The target is small ribosomal subunit protein bS6 from Buchnera aphidicola subsp. Baizongia pistaciae.

Target sequence: MRHYEIILLIHPDCSEKLPIMIEKFKKLVIGYKGRIHRLEDWGRRQLAYSINKLHKAHYFLMNIEVPSNCIQDLSNTFRYDDLVIRNIIMHVKKSVTEISPMLKSKEDKLDKKDRVVVS

Starting minibinder: DDDFDEEEAEDDEADEEALETFDQVIAVLEEFIKKSKNAEYYRYRRLLRRFRAKRRYYRRKLQ

Predicted starting complex, target first:
């Protein structure tokens, strides 16, 4: 099981189809016994520059925890969906969670070599 | 000292399309940060830092 951050850029004219698309992606994750940690609907946003003659896209963020073979199926699903213009799939190491007492890794009262963290 | 791990990126294709996509997302995150408050600001800053690091990694692979 690995954590992923996924951003989808979706065709701006598909507002009625968005719930169906998102449910399809969620079902695939759940079918692999995965977890969905966060869904963020960023709405329709102006593109910084046009893609496929489009000037806007609908942005979604997904944070999921799935096995690696699930992410391959998701990637293929995004590629074959005509409404998904672009996608980003970022593998986030489990070490991101381990770093994530940010208080500890950010300042790190133990950043010095001579310092013993606990013992 | 980025949150980005090059090992993670080995699974991803680096091409011009990916770079363009990062540009688009980074621009949105930059806007979000200007309007974010408290915990959301720090979350989006962390995302932005990660996305910038990966864009830099992709630029390096294409050059």
């Amino acid at each position: 099981m690995r954590h992923y951050e996924i951003i989808l850029l979706i065709h701006p004219d598909c507002s009625e189809k968005l719930p169906i698309m998102i449910e399809k992606f969620k079902k695939l994750v759940i079918g692999y016994k995965g977890r969905i940690h966060r869904l963020e609907d960023w709405g329709r946003r102006q593109l910084a520059y046009s893609i496929n003659k489009l000037h806007k896209a609908h942005y979604f963020l997904m944070n999921i925890e799935v096995p690696s073979n699930c992410i391959q199926d998701l990637s293929n699903t995004f590629r074959y969906d005509d409404l998904v213009i672009r996608n980003i799939i970022m593998h986030v190491k489990k070490s991101v969670t381990e770093i994530s007492p940010m208080l500890k890794s950010k300042e790190d009262k133990l950043d010095k070599k001579d310092r013993v963290v606990v013992s | 000292d980025d949150d980005f791990d090059e090992e993670e990126a080995e699974d991803d294709e680096a091409d011009e399309e990916a770079l363009e996509t990062f540009d688009q997302v980074i621009a949105v995150l930059e806007e979000f940060i200007k309007k974010s408050k408290n915990a959301e600001y720090y979350r989006y800053r962390r995302l932005l830092r990660r996305f910038r690091a990966k864009r830099r990694y992709y630029r390096r692979k294409l050059q």

Every structure and effect described here was predicted, and none comes from a measurement.

## Round 1: V25→A and R43→Y

Binder V25 lay against target I7 and I88, while binder R43 formed a salt bridge with target E40, close to the like charge of target R38. With V25→A and R43→Y, predicted affinity was about the same, and neither replacement was kept. Y43 hydrogen-bonded to target R38 and E40, while A25 lost target I88, so a gain and a loss may have cancelled.

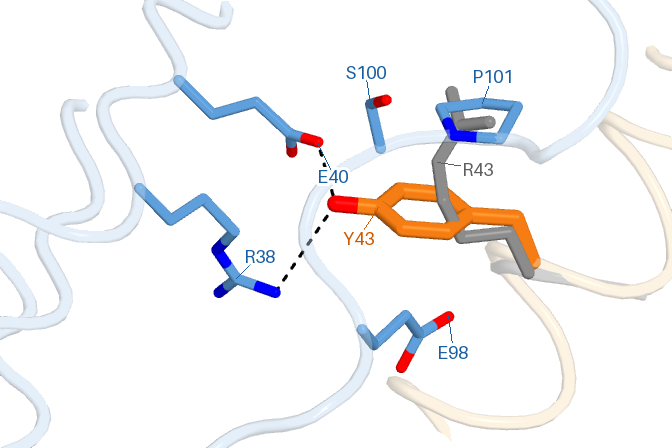
R43→Y near target R38, E40 and P101, with the old side chain overlaid in gray, the new one orange and target residues blue. In every panel, a dashed line is a polar contact in that particular model; the discussion ignores those that don't recur across predictions.

## Round 2: D12→K and T21→Q

D12→K replaced a residue that grazed target I89, and T21→Q one that rested on target R86 and I88. Computed binding went down, and both were dropped. K12 found no lasting partner and Q21 kept the threonine's neighbors. The longer glutamine may have displaced the first helix, since binder F22 and Q24 lost some packing.

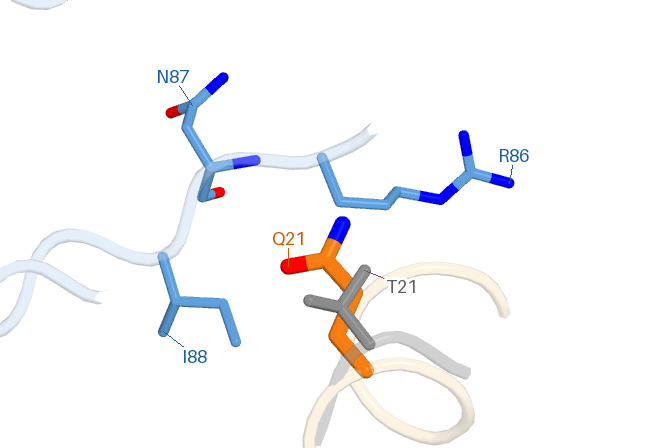
T21→Q beside target R86, N87 and I88.

## Round 3: D23→Y and F51→M

Binder D23 hydrogen-bonded to target Y49, and binder F51 covered target I7, I88 and M90. With D23→Y and F51→M, predicted affinity rose slightly, making this the best design so far. Y23 only brushed target Y49, while M51 kept the ring's partners. Flexible methionine may fit these hydrophobic strand residues more easily, though neither replacement was tested alone.

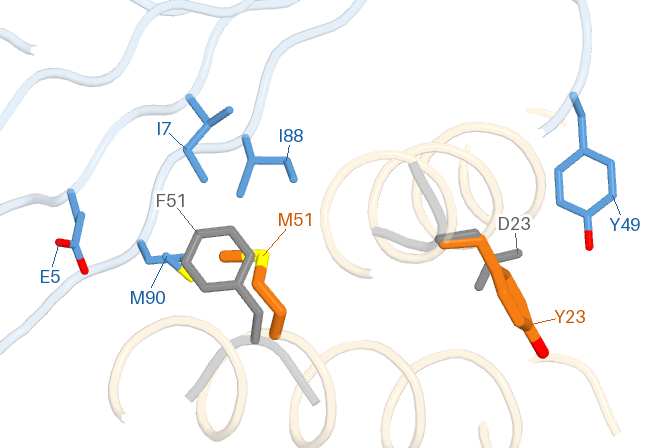
F51→M and D23→Y with target I7, Y49, I88 and M90.

## Round 4: S36→Y, R43→Y and L47→K

S36→Y changed a loop residue with no stable target contact. On the second helix, R43→Y again replaced the arginine beside target R38 and E40, and L47→K replaced a leucine touching target E5, I7 and W42. Predicted affinity was higher, and all three were carried forward.

Y36 stayed free of the target. Y43 hydrogen-bonded to target R38 and E40 and lay against V96 and I99, while K47 formed a salt bridge with target E5 and touched L61. Relieving repulsion at one site and pairing opposite charges at another probably helped, but their shares cannot be separated.

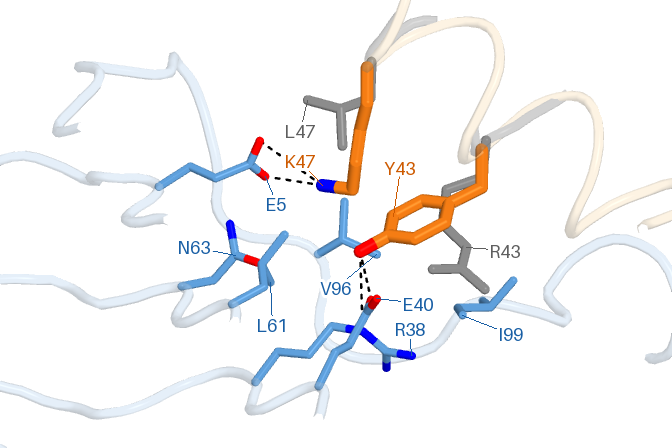
R43→Y and L47→K among target E5, R38, E40, L61, V96 and I99.

## Round 5: Q24→G, N38→G and M51→Y

Binder Q24 nestled among target L9, L47, A48 and I51 and hydrogen-bonded to the backbone of A48 and Y49. Binder N38 had no regular partner, and M51 touched target I7 and M90. Together, Q24→G, N38→G and M51→Y were computed to be unfavorable and were discarded. Y51 added a hydrogen bond to target E5, but G24 merely skimmed target Y59. Losing the glutamine's anchoring is the likeliest cause, and glycine also tends to destabilize helices.

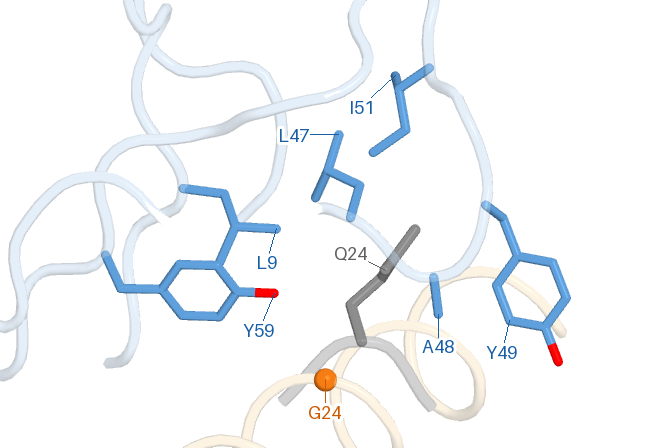
Q24→G with target L9, L47, A48, Y49, I51 and Y59.

## Round 6: V28→Y and E40→S

Binder V28 sat against target W42, R45 and Y59, and the binder's E40 touched target I99. After V28→Y and E40→S, predicted affinity fell sharply, and neither was retained. S40 hydrogen-bonded to the backbone of target P101 and M102. Y28 lost target Y59, and binder L29 and F32 came off target W42, suggesting that tyrosine was too bulky for the valine's place.

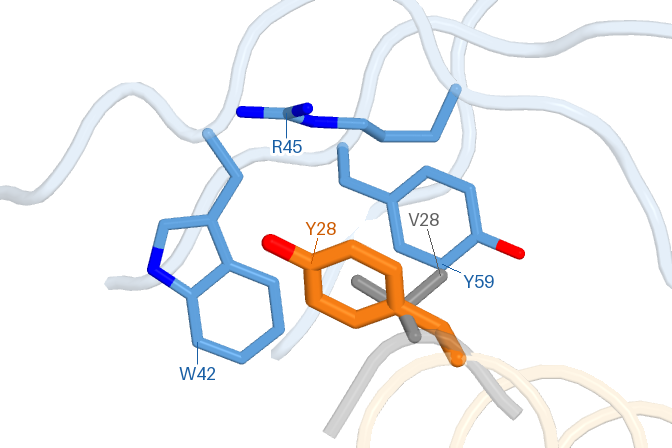
V28→Y beside target W42, R45 and Y59.

## Round 7: V25→M and R50→N

V25→M lengthened a side chain touching target I7, W42 and I88, and R50→N replaced one that paired with target E5 and contacted V92. Computed binding went down slightly, so the pair was set aside. M25 reached target Y59 and L61 but left I88, and N50 held no stable contact. The lost salt bridge may have outweighed any added packing.

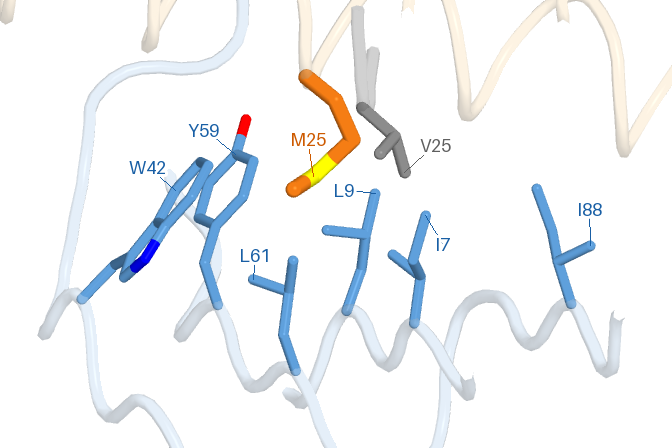
V25→M among target I7, W42, Y59, L61 and I88.

## Round 8: D5→Y

The single replacement D5→Y altered a residue early in the first helix that had no persistent target contact. Predicted affinity rose, and this became the best design so far. The pose shifted, but Y5 had no steady partner either, so the contacts do not explain the gain.

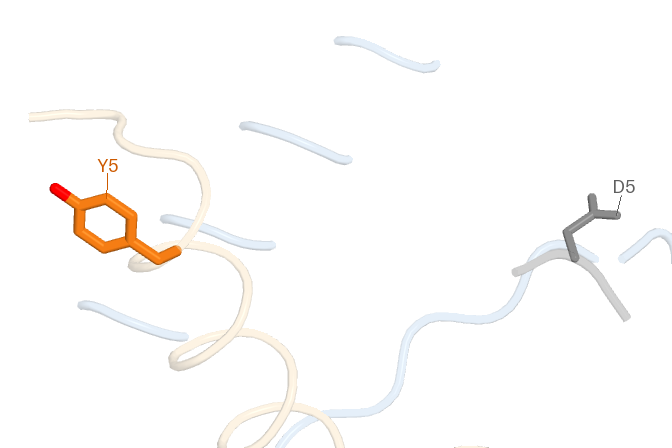
D5→Y, with no target residue close enough to be drawn.

## Round 9: Y5→D, D11→E and M51→Y

Y5→D and D11→E changed residues without lasting target contacts, while M51→Y replaced a methionine resting on target M90. Predicted affinity was essentially unchanged, and the best design so far stood. D5 formed a salt bridge with target R2, and E11 remained free. Y51 hydrogen-bonded to target E5 and touched I7 and M90. These new contacts may have offset the loss of Y5.

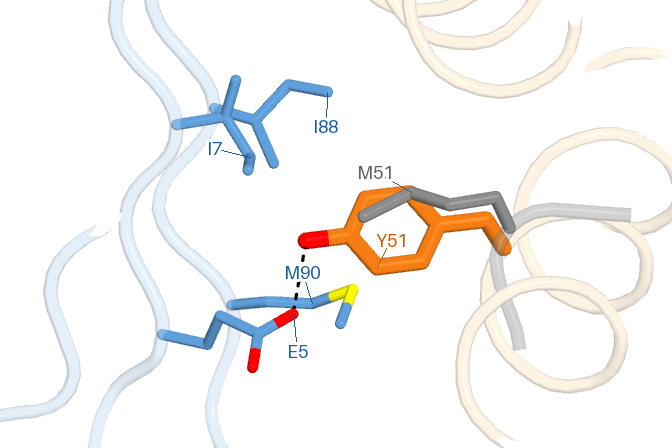
M51→Y with target E5, I7, I88 and M90.

## Round 10: M51→Y

Here M51→Y was made alone, again replacing the methionine on target M90. Computed binding stayed about level, and methionine was kept. Y51 hydrogen-bonded to target E5 and spread over I7, I88 and M90, but binder Y43 lost its contacts with target R38, V96 and I99. A local gain was apparently paid for further along the helix.

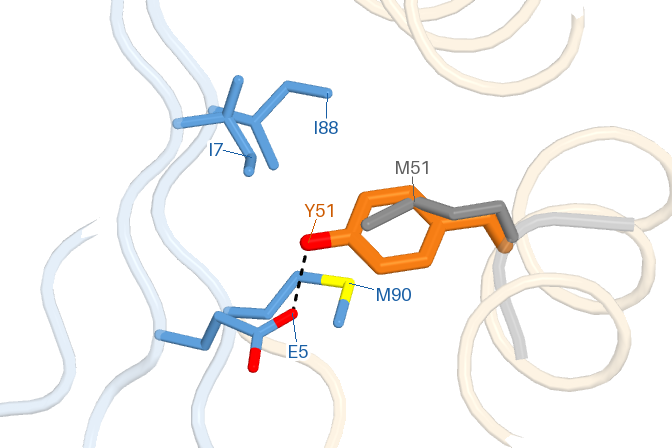
The lone M51→Y replacement beside target E5, I7, I88 and M90.

## Round 11: Y5→D, Y44→W and M51→Y

Binder Y44 hydrogen-bonded to target E40 and leaned on W42, whereas binder Y5 was free and M51 touched target M90. Combining Y5→D, Y44→W and M51→Y gave lower predicted affinity, and none was adopted. D5 hydrogen-bonded to target H91, and Y51 to target E5. W44 touched target W42 and M102 but lost E40. The other two replacements had been tolerated in round 9, which points to the loss of Y44 without proving it.

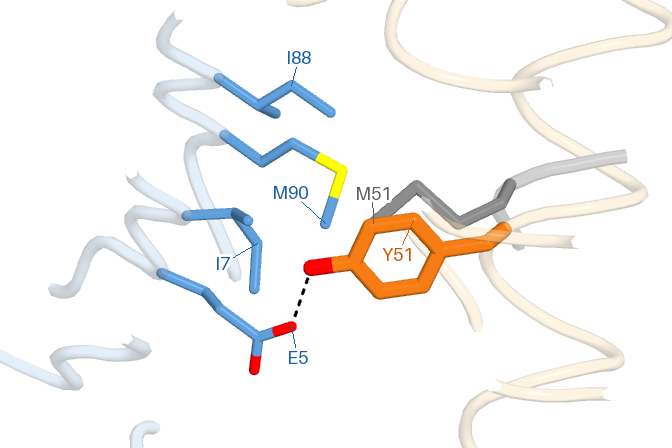
M51→Y in this combination, near target E5, I7, I88 and M90.

## Round 12: T21→V and V25→A

Binder T21 contacted target R86 and I88, and V25 contacted target I7 and W42. The pair T21→V and V25→A was computed to be unfavorable and was dropped. V21 added target I7, but A25 only grazed target I7, W42 and Y59. Alanine probably underfilled this hydrophobic site, a cost that Y43 may have masked in round 1.

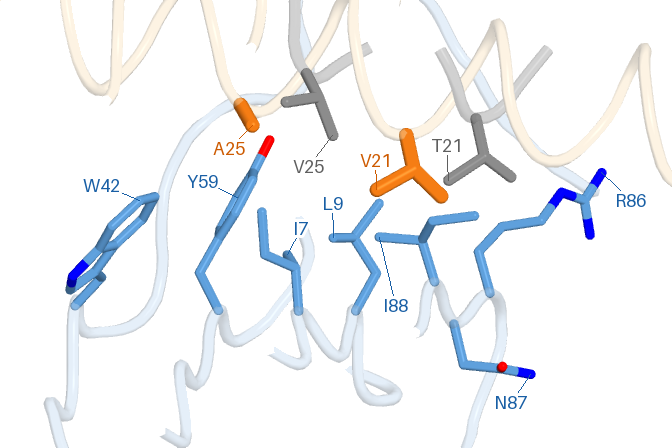
T21→V and V25→A with target I7, W42, Y59, R86 and I88.

## Round 13: Y43→I

Y43→I replaced the tyrosine that hydrogen-bonded to target R38 and E40 and lay against V96 and I99. Predicted affinity fell, so tyrosine stayed. I43 made only glancing contact with target R38. Hydrophobicity alone seems insufficient here, as isoleucine has neither the ring's reach nor its hydroxyl.

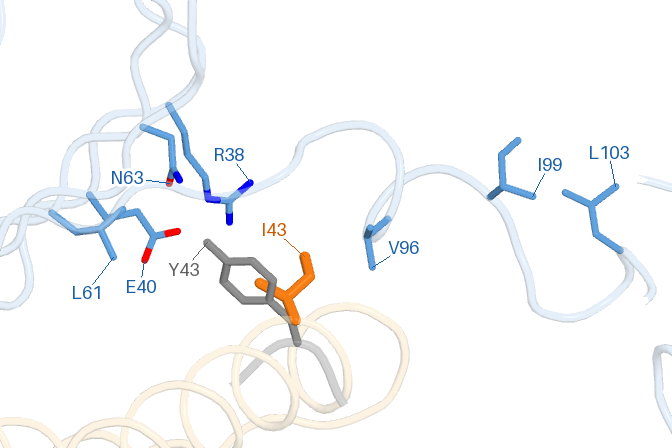
Y43→I near target R38, E40, V96 and I99.

## Round 14: F32→W

F32→W enlarged a ring that rested on target W42 and R45. Computed binding went down steeply, and phenylalanine was retained. W32 still touched target W42 but left R45 for L103, E107 and L110, while binder Y43 lost target I99. The larger ring probably could not fit the original site and forced a less favorable pose.

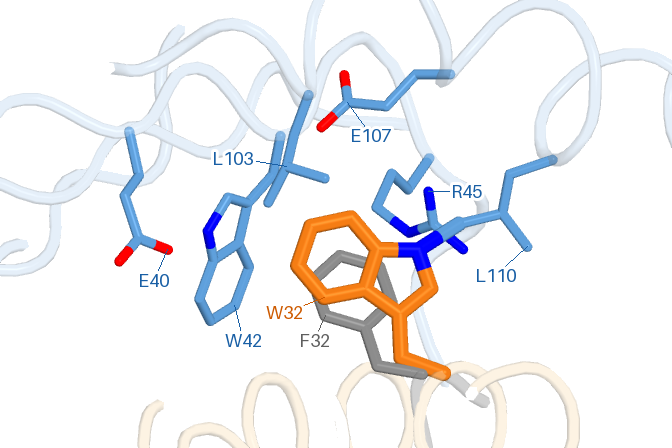
F32→W among target W42, R45, L103, E107 and L110.

## Round 15: E17→Q and Y42→H

Binder E17 formed a salt bridge with target R86, and binder Y42 had no regular partner. E17→Q and Y42→H left predicted affinity much as it was and were not kept. Q17 still lay against target R86, and H42 remained free. The salt bridge may contribute little, although new contacts elsewhere could have compensated.

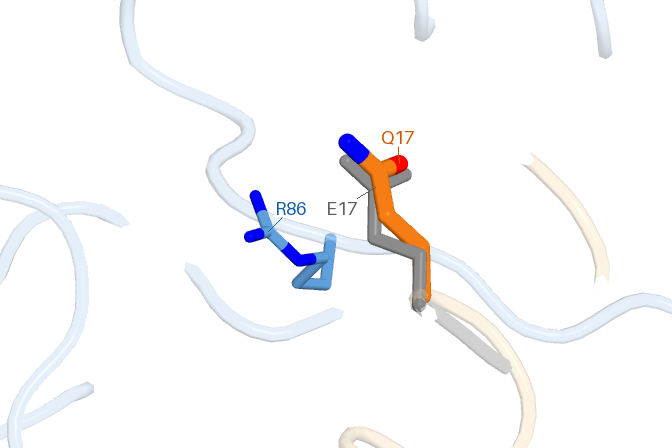
E17→Q beside target R86.

## The resulting design

The best design overall came from round 8 and carried D5→Y, D23→Y, S36→Y, R43→Y, L47→K and F51→M. Its predicted affinity was far higher than that of the starting design, and its interface was modelled with confidence.

Final sequence: DDDFYEEEAEDDEADEEALETFYQVIAVLEEFIKKYKNAEYYYYRRKLRRMRAKRRYYRRKLQ

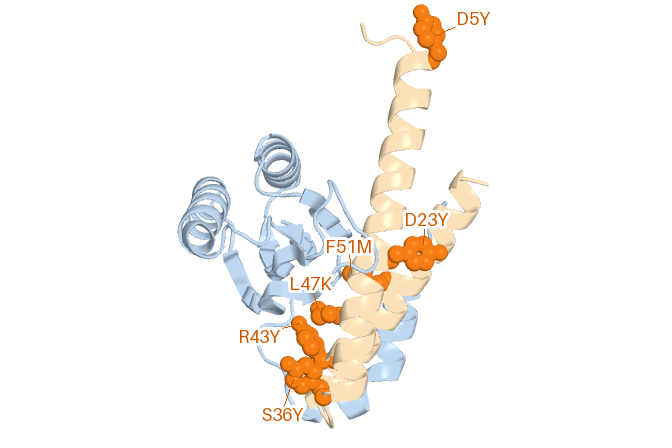
The final complex, with the target pale blue, the binder pale orange and the replaced side chains as orange spheres.

## What this target wants from a binder

On the binder's first helix, the predictions favor glutamine at 24, bonded to the backbone of target A48 and Y49, and a closely fitted hydrophobic group of V25, V28, L29 and F32 around target W42. Binder T21 and F22 extend this face to target I88. Size appears to matter: tryptophan at 32 was computed to be very costly, and predicted affinity also fell in combinations containing glycine at 24, tyrosine at 28 or either replacement at 21. No design that resized V25 improved the prediction.

On the second helix, the predictions favor side chains that both pack and meet the target's charges: tyrosine at 43 for target R38 and E40, tyrosine at 44 for target E40, and lysine at 47 for target E5. Y43 has the most direct support. Methionine and tyrosine at 51 served about equally over target M90, and tyrosine at binder position 5 was favored for no evident reason. The predictions argue against giving up the hydrogen-bonding tyrosines at 43 and 44, or adding bulk that gains new contacts by pulling existing ones apart.